User: One methionine stands out on this target: it sits on a helix, and much of the binder's greasy surface gathers around it. The target is a superoxide dismutase from Alphaproteobacteria, possibly one domain of it, and the binder is a small helical protein. Here are the two chains.
Target: MKVVAIAHRSDKHQAEDFAPHLEAESAYAMKLFADEKVRELYSRSDGNGAVLVLEADSVEDAEEMLNGLPLVKLGLLSIEVYGVKPYRGFVANVS
Starting binder: SLEEEVLKAYREDPEAYLPFLFAYFRKGDLDGIIEVSEIIYKETGDPKFKRQAERIKEMKRAQ

Here is the predicted structure of the unmutated complex.
């Protein structure tokens, strides 16, 4: 199933709190990308986190994958997760 | 060349190309990720690498 996740940067931390973990973060995220688990990954334009599009067996599995992110484990990011399905307006309308 | 290095790594271990992706990812160099993916696709015919390149091309459209 398709899942959309929004990551929120902690406002209680400074850039130097993130810096030691960015290499491990990138490696974890890029492995999920290469395995086709994370399909798309974007930085938020407001600078306050990321948006991820995932393929997962369930919302719980997506949360579990993303809770493994180093920055999430440390509380430097928080994640909200939404399972999605095709927009209902794409149901064929025979007129 | 990048092609020679990527293919040498891939032939020894299919996951050994991932450090090339990590390096480009850290730099924000999406064209580098596309190039690595297309090199492996040309060598192997594995559609996973064609899909990987296409996913990155789509992400570039957000720029």
């Amino acid at each position: 199933m398709k899942v959309v996740a929004i990551a929120h940067r902690s406002d209680k931390h400074q850039a130097e709190d993130f810096a030691p973990h960015l290499e491990a973060e990138s490696a974890y995220a890029m492995k999920l990308f290469a395995d086709e688990k994370v399909r798309e990954l974007y930085s938020r334009s407001d600078g306050n986190g990321a948006v991820l599009v995932l393929e997962a067996d369930s919302v719980e599995d997506a949360e579990e994958m993303l809770n493994g992110l180093p920055l999430v484990k440390l509380g430097l990011l928080s994640i909200e997760v939404y399972g999605v399905k095709p927009y209902r307006g794409f149901v064929a309308n025979v007129s | 060349s990048l092609e020679e290095e990527v293919l040498k790594a891939y032939r020894e271990d299919p996951e050994a190309y991932l450090p090339f992706l990590f390096a480009y990812f850290r730099k924000g160099d999406l064209d580098g990720i596309i190039e690595v993916s297309e090199i492996i696709y040309k060598e192997t015919g594995d559609p996973k690498f064609k899909r990987q390149a296409e996913r990155i091309k789509e992400m570039k459209r957000a720029q």
What holds them together at the start?

Reply: The methionine is the target's Met30. Leu21, Phe22, Phe25 and Ile33 of the binder pack against it, while Leu18 lies on the neighbouring Lys31. The binder's last helix covers the target's Phe33 to Tyr42: Lys48 hydrogen-bonds to the backbone of Ala34, Arg51 pairs with Glu36, Arg55 reaches several backbone positions, and Gln52, Ile56, Met59 and Ala62 pack nearby. The structures here are models, and whether each change helps or hurts binding is a computed prediction that no experiment has confirmed.

User: Start with the last helix. What does R51I + I56L do? Arg51 pairs with the target's Glu36, and Ile56 packs on its Phe33.

Reply: A large predicted loss, so the starting design stays the best design so far. Isoleucine cannot form the charge pair with Glu36, which may contribute. The variant's contacts can't be modelled reliably, though, and the round doesn't separate the two changes.

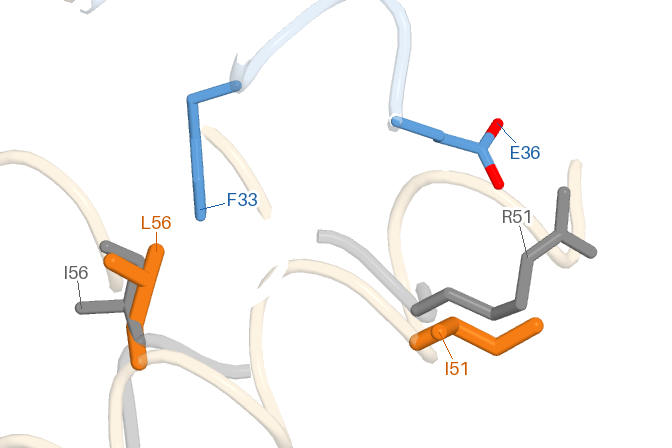
R51I + I56L in close-up, with old side chains gray, new ones orange, and the target's Phe33 and Glu36 blue. In every panel, a dashed line is a polar contact in that particular model; the discussion ignores those that don't recur across predictions.

User: Next, I56F + K60L: a ring at 56 facing the target's Phe33, and leucine for a lysine that has no steady contact.

Reply: This pair scores far below the starting design, which is kept. A ring is bulkier than isoleucine and may not fit over Phe33, but the modelled placement is too uncertain to show it. Nor can the blame be divided between the two changes.

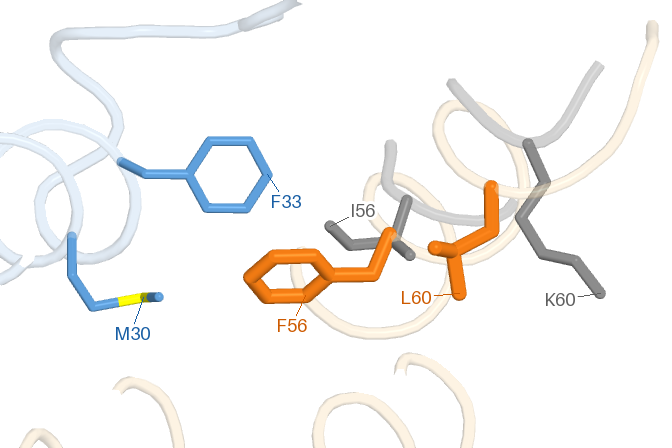
I56F + K60L beside the target's Met30 and Phe33.

User: Now the second helix. Phe22 packs on the target's Ala27 and Met30. What about F22M?

Reply: F22M is a better predicted binder and becomes the best design so far. Met22 still packs on Ala27 and Met30, and adds Glu23 and Ser26. A flexible, unbranched chain may follow this helical surface more closely than a rigid ring. Nearby, Leu18 now reaches Met30, and Phe25 trades Ser26 for Phe33.

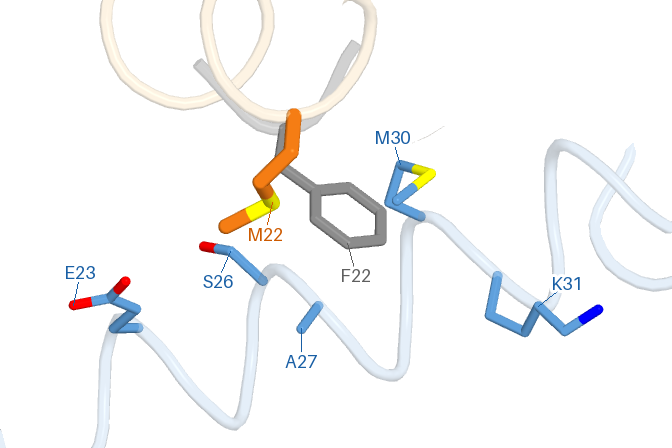
F22M over the target's Glu23, Ser26, Ala27, Met30 and Lys31.

User: With Met22 in place, try K48R. Lys48 hydrogen-bonds to the backbone of the target's Ala34 and lies against Glu36.

Reply: The predicted effect is strongly negative, and Lys48 stays. Arg48 still packs on Glu36 but loses the hydrogen bond to Ala34. Since arginine is also positively charged, charge alone doesn't seem to be what this position supplies; the lost backbone bond is the likelier reason.

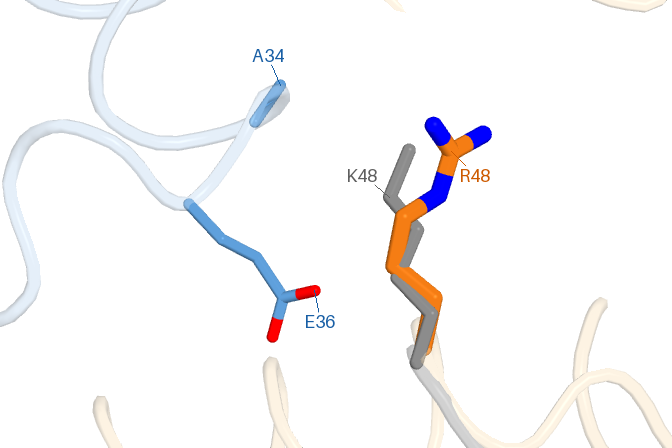
K48R near the target's Ala34 and Glu36.

User: L18F next? Leu18 now packs on the target's Met30.

Reply: Far poorer as a predicted binder, so Leu18 is retained. Phe18 actually touches more of the target, adding Lys31 and Ala34 to Met30, while Phe25 gives up Phe33 and returns to Ser26. The larger ring may crowd its surroundings, but the contacts alone don't account for so large a drop.

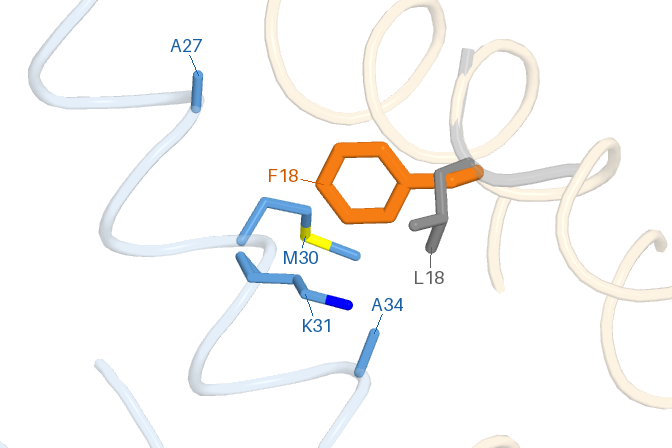
L18F against the target's Ala27, Met30, Lys31 and Ala34.

User: Then I56F by itself, without the change at 60?

Reply: Again a large predicted loss, and Ile56 remains. This isolates the ring: on the Met22 design, I56F is harmful without any help from K60L. The variant's own contacts remain unclear, so poor fit of the bulkier side chain over Phe33 is only an inference.

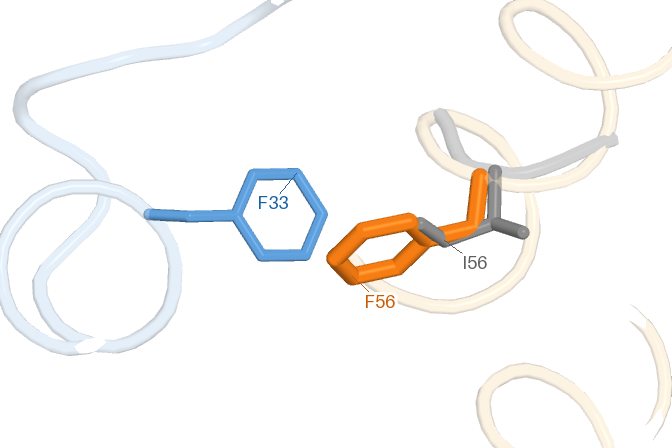
I56F laid onto the earlier design's pose, with the target's Phe33.

User: What about Q52K? Gln52 is neutral and packs on the target's Phe33, with the acidic Glu36 not far away.

Reply: It scores far below the best design so far, which doesn't change. On paper Lys52 looks generous: it pairs with Glu36, hydrogen-bonds to the backbone of Phe33 and Ala34, and packs on all three. But Lys48 loses its own bond to Ala34, and Arg55 comes off Phe33. Another positive charge among Lys48, Arg51 and Arg55 may disturb an arrangement that already works.

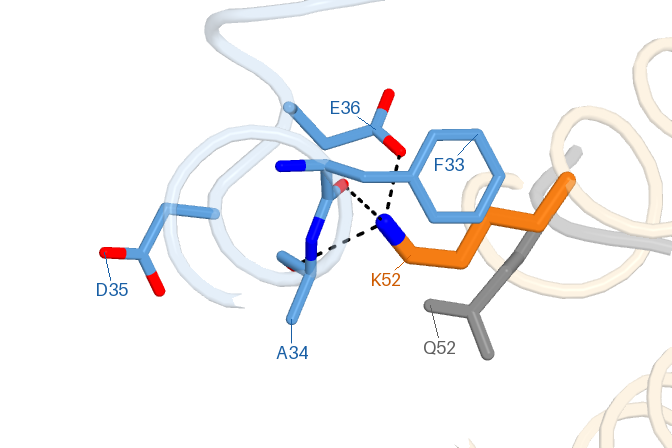
Q52K among the target's Phe33, Ala34, Asp35 and Glu36.

User: Could R55F do better? Arg55 packs on the target's Phe33 and Arg39 and pairs with Glu36, though it sits close to Arg39's like charge.

Reply: No, the predicted loss is large, and Arg55 is kept. Phe55 holds on to Phe33 and gains Glu40, Leu41 and Tyr42, but an uncharged ring can't replace the salt bridge with Glu36. On the other helix, Leu18 and Leu21 both lose Met30. Losing that charge pair is a plausible cause.

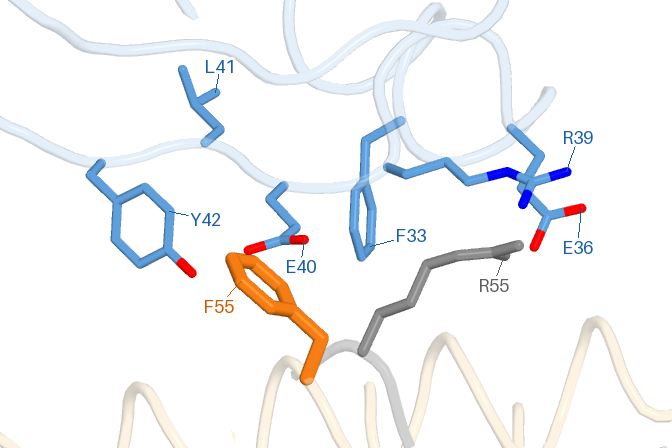
R55F near the target's Phe33, Glu36, Arg39, Glu40, Leu41 and Tyr42.

User: Back to 18 with a subtler change, L18I: same size, different branching.

Reply: L18I brings a predicted loss, and Leu18 stays in the best design so far. Ile18 leaves Met30 for Ala34, and Phe25 loses Phe33. As the two side chains are equally greasy, shape is the likelier issue.

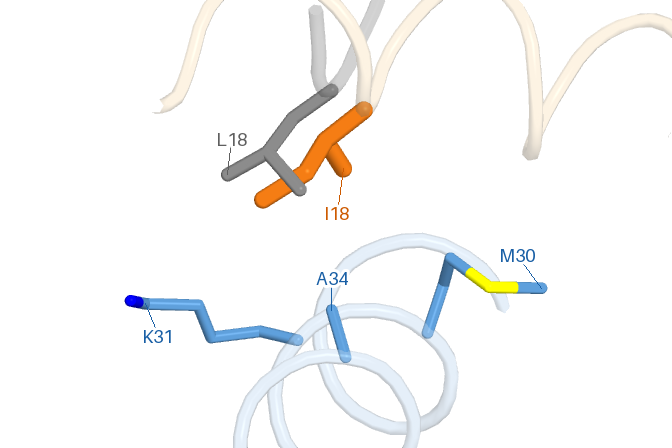
L18I beside the target's Met30, Lys31 and Ala34.

User: And A62G, near the end of the last helix? Ala62 packs on the target's Tyr42.

Reply: A much poorer predicted binder, so Ala62 is kept. Gly62 has no side chain to rest on Tyr42, and glycine also tends to loosen helices; either could matter. The salt bridge between Glu15 and the target's Lys31 disappears as well.

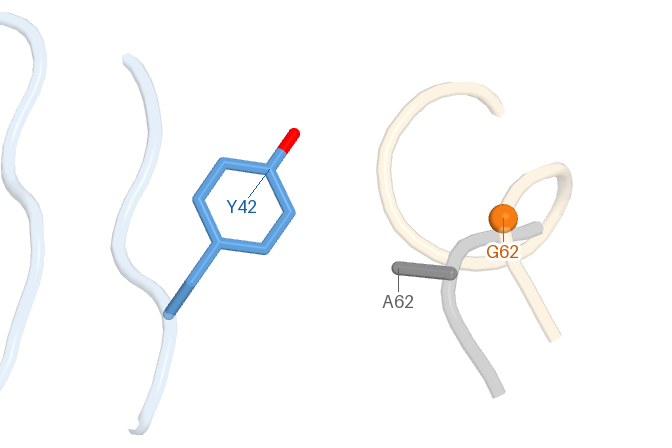
A62G at the target's Tyr42.

User: Return to 22 and try M22V, a shorter, branched side chain.

Reply: There is a predicted gain, and Val22 joins the best design so far. It gives up Glu23 but still packs on Ser26, Ala27 and Met30, so a compact side chain seems to suit this spot. Around it, Arg26 settles on Ser26, while Leu18 lets go of Met30 and Phe25 of Phe33.

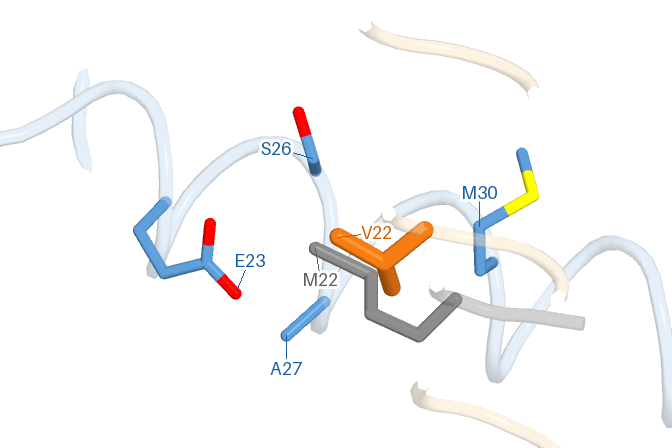
M22V over the target's Glu23, Ser26, Ala27 and Met30.

User: With Val22 carried forward, how does Q52M fare? It's neutral, but greasier than glutamine.

Reply: The prediction barely moves, so the best design so far keeps Gln52. Met52 stays on Phe33 and adds Ala34, while Glu15 moves out of reach of Asp35's like charge. A neutral side chain that can lie on Phe33 appears sufficient here, whether polar or not.

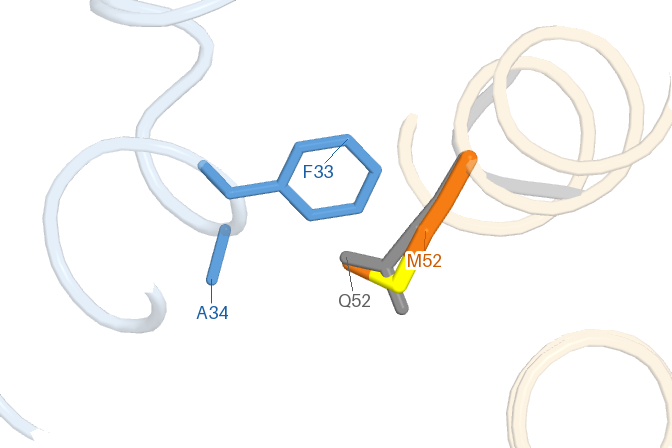
Q52M beside the target's Phe33 and Ala34.

User: Now V22T + E58V. Threonine is shaped much like valine but polar; Glu58 only grazes the target's Glu40 and Tyr42.

Reply: Together they score above the best design so far and replace it. Thr22 stays on Ser26 and Ala27 but leaves Met30. Val58 grazes the same two residues as before, now without a negative charge near Glu40, which could help. The gain belongs to the pair, since neither change is tested alone.

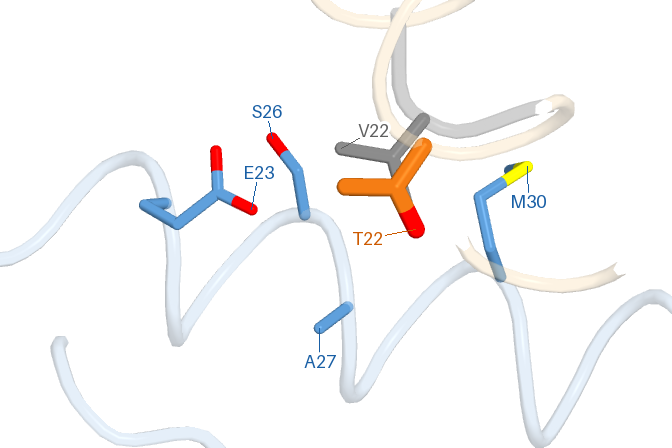
The V22T part of the pair, with the target's Glu23, Ser26, Ala27 and Met30.

User: On that design, try A62L, which offers the target's Tyr42 a larger greasy side chain.

Reply: The predicted effect is strongly negative, and Ala62 holds its place. Leu62 still packs on Tyr42, but Arg55 no longer packs on Glu36. Extra bulk may be hard to accommodate here, though the contacts explain little of the drop.

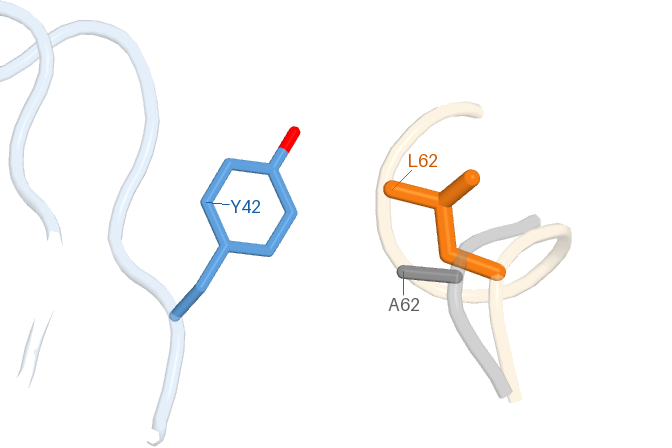
A62L at the target's Tyr42.

User: How about L21E? Leu21 packs on the target's Met30.

Reply: A large predicted loss, so Leu21 stays. Glutamate puts a negative charge where a greasy side chain met a greasy methionine, a poor exchange in general. Its modelled position is too uncertain to say what it touches instead.

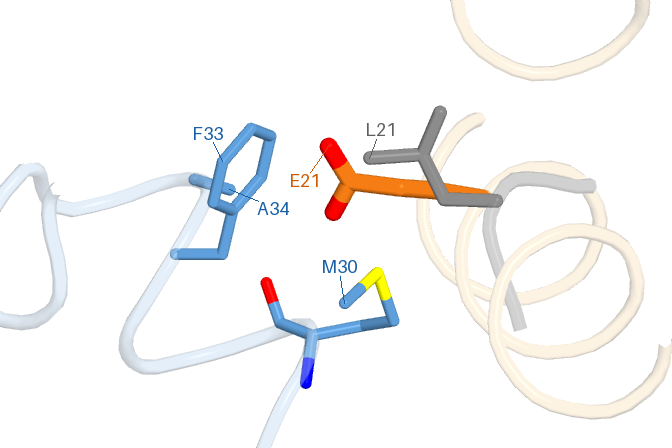
L21E laid onto the earlier design's pose, near the target's Met30, Phe33 and Ala34.

User: A62Y, then, to set one ring against the target's Tyr42?

Reply: It's a poorer predicted binder, and the best design so far is unchanged. Tyr62 only grazes Tyr42, so the second ring brings no firm stacking, and Arg26 loses its salt bridge with the target's Glu23. Again, size may be the difficulty.

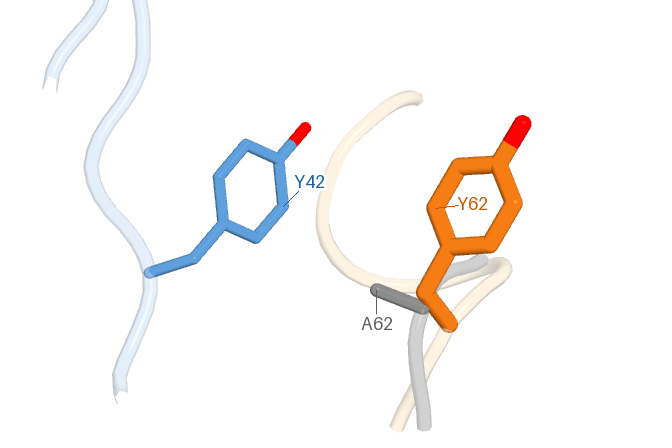
A62Y facing the target's Tyr42.

User: T22H? Histidine is polar like threonine, but larger and ringed.

Reply: T22H scores below the best design so far, and Thr22 remains. Yet His22 gains contacts: it packs on Glu23 and Met30 as well as Ser26 and Ala27, and hydrogen-bonds to Ser26 and the backbone of Ala27. The contacts don't explain the loss; the ring's bulk is one possibility.

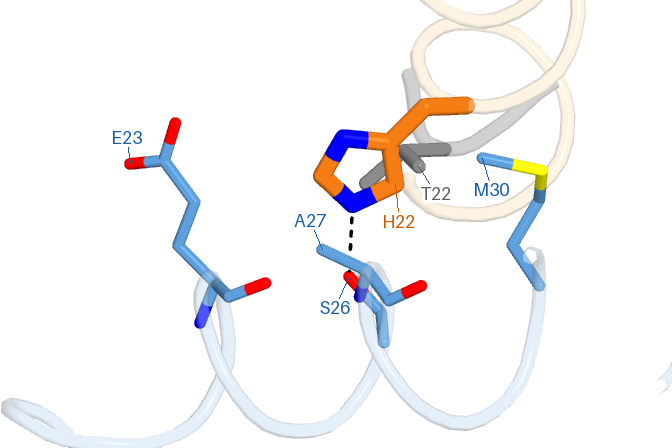
T22H among the target's Glu23, Ser26, Ala27 and Met30.

User: What of R26Y + Q52L? Arg26 packs on the target's Glu23 and Ser26 and pairs with Glu23.

Reply: A large predicted loss, so both original residues stay. Tyr26 adds Leu22 but can't keep the salt bridge with Glu23, and Glu15 loses its own with Lys31. Leu52 still packs on Phe33. Those lost charge pairs may matter, but the round can't assign the loss to either change.

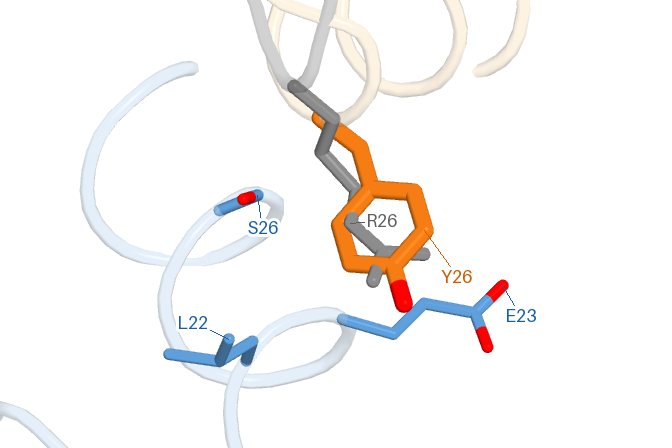
The R26Y part of the pair, with the target's Leu22, Glu23 and Ser26.

User: Finally, K48T, a shorter, uncharged side chain by the target's Ala34.

Reply: A predicted loss, and Lys48 stays. Thr48 merely grazes Ala34 and Glu36, and the hydrogen bond to Ala34's backbone is gone, as it was with arginine. That shared loss is the likeliest reason.

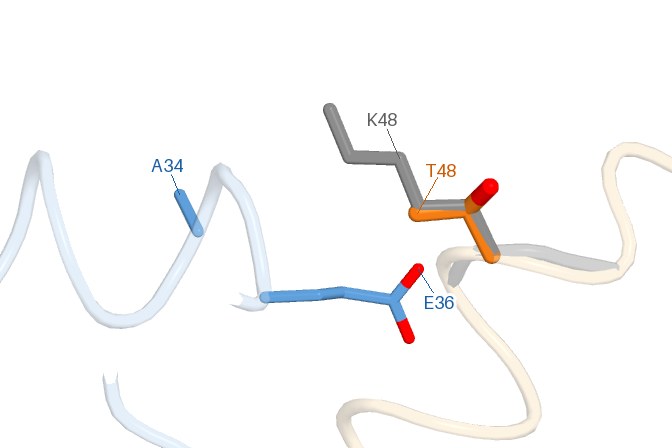
K48T near the target's Ala34 and Glu36.

User: Which design is best overall, and what does this target want from a binder?

Reply: The best is the starting design with F22T + E58V, a large predicted gain over the start.
Final binder: SLEEEVLKAYREDPEAYLPFLTAYFRKGDLDGIIEVSEIIYKETGDPKFKRQAERIKVMKRAQ

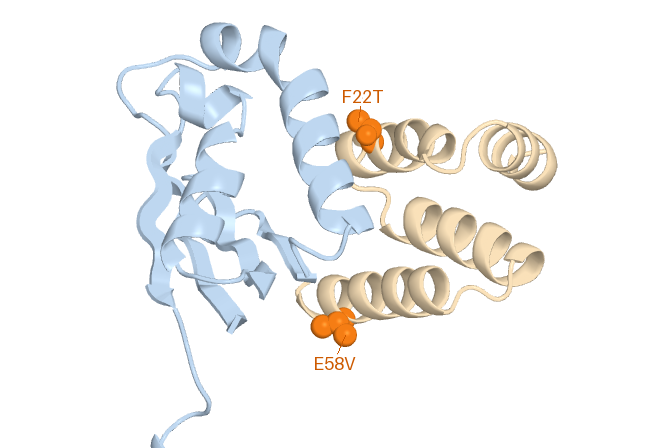
The whole final complex, with the target pale blue, the binder pale orange, and the side chains that differ from the start as orange spheres.

The predictions favor a greasy patch framed by well-placed charges. Around Met30, keep leucine at 21 and phenylalanine at 25, which is never varied here. Leucine also does best at 18, even though it has no steady contact in the final model. At 22, over Ser26 and Ala27, favor a compact side chain: methionine improves on phenylalanine and valine on methionine, while threonine's further gain is shared with E58V. Histidine's loss shows that more contacts don't guarantee a better prediction.

On the last helix, keep lysine at 48 for Ala34's backbone and arginine at 55 for Glu36 and the nearby backbone. Arginine at 51 also pairs with Glu36, though its only test came with another change. At 52, glutamine or methionine serves on Phe33, but lysine doesn't. Keep isoleucine at 56 rather than a ring, and alanine at 62 by Tyr42, where glycine, leucine and tyrosine all lose. Arginine at 26 pairs with Glu23, but its role isn't isolated.

Above all, avoid a negative charge facing Met30, extra bulk at 56 or 62, and trading away Lys48's or Arg55's polar contacts for more greasy surface.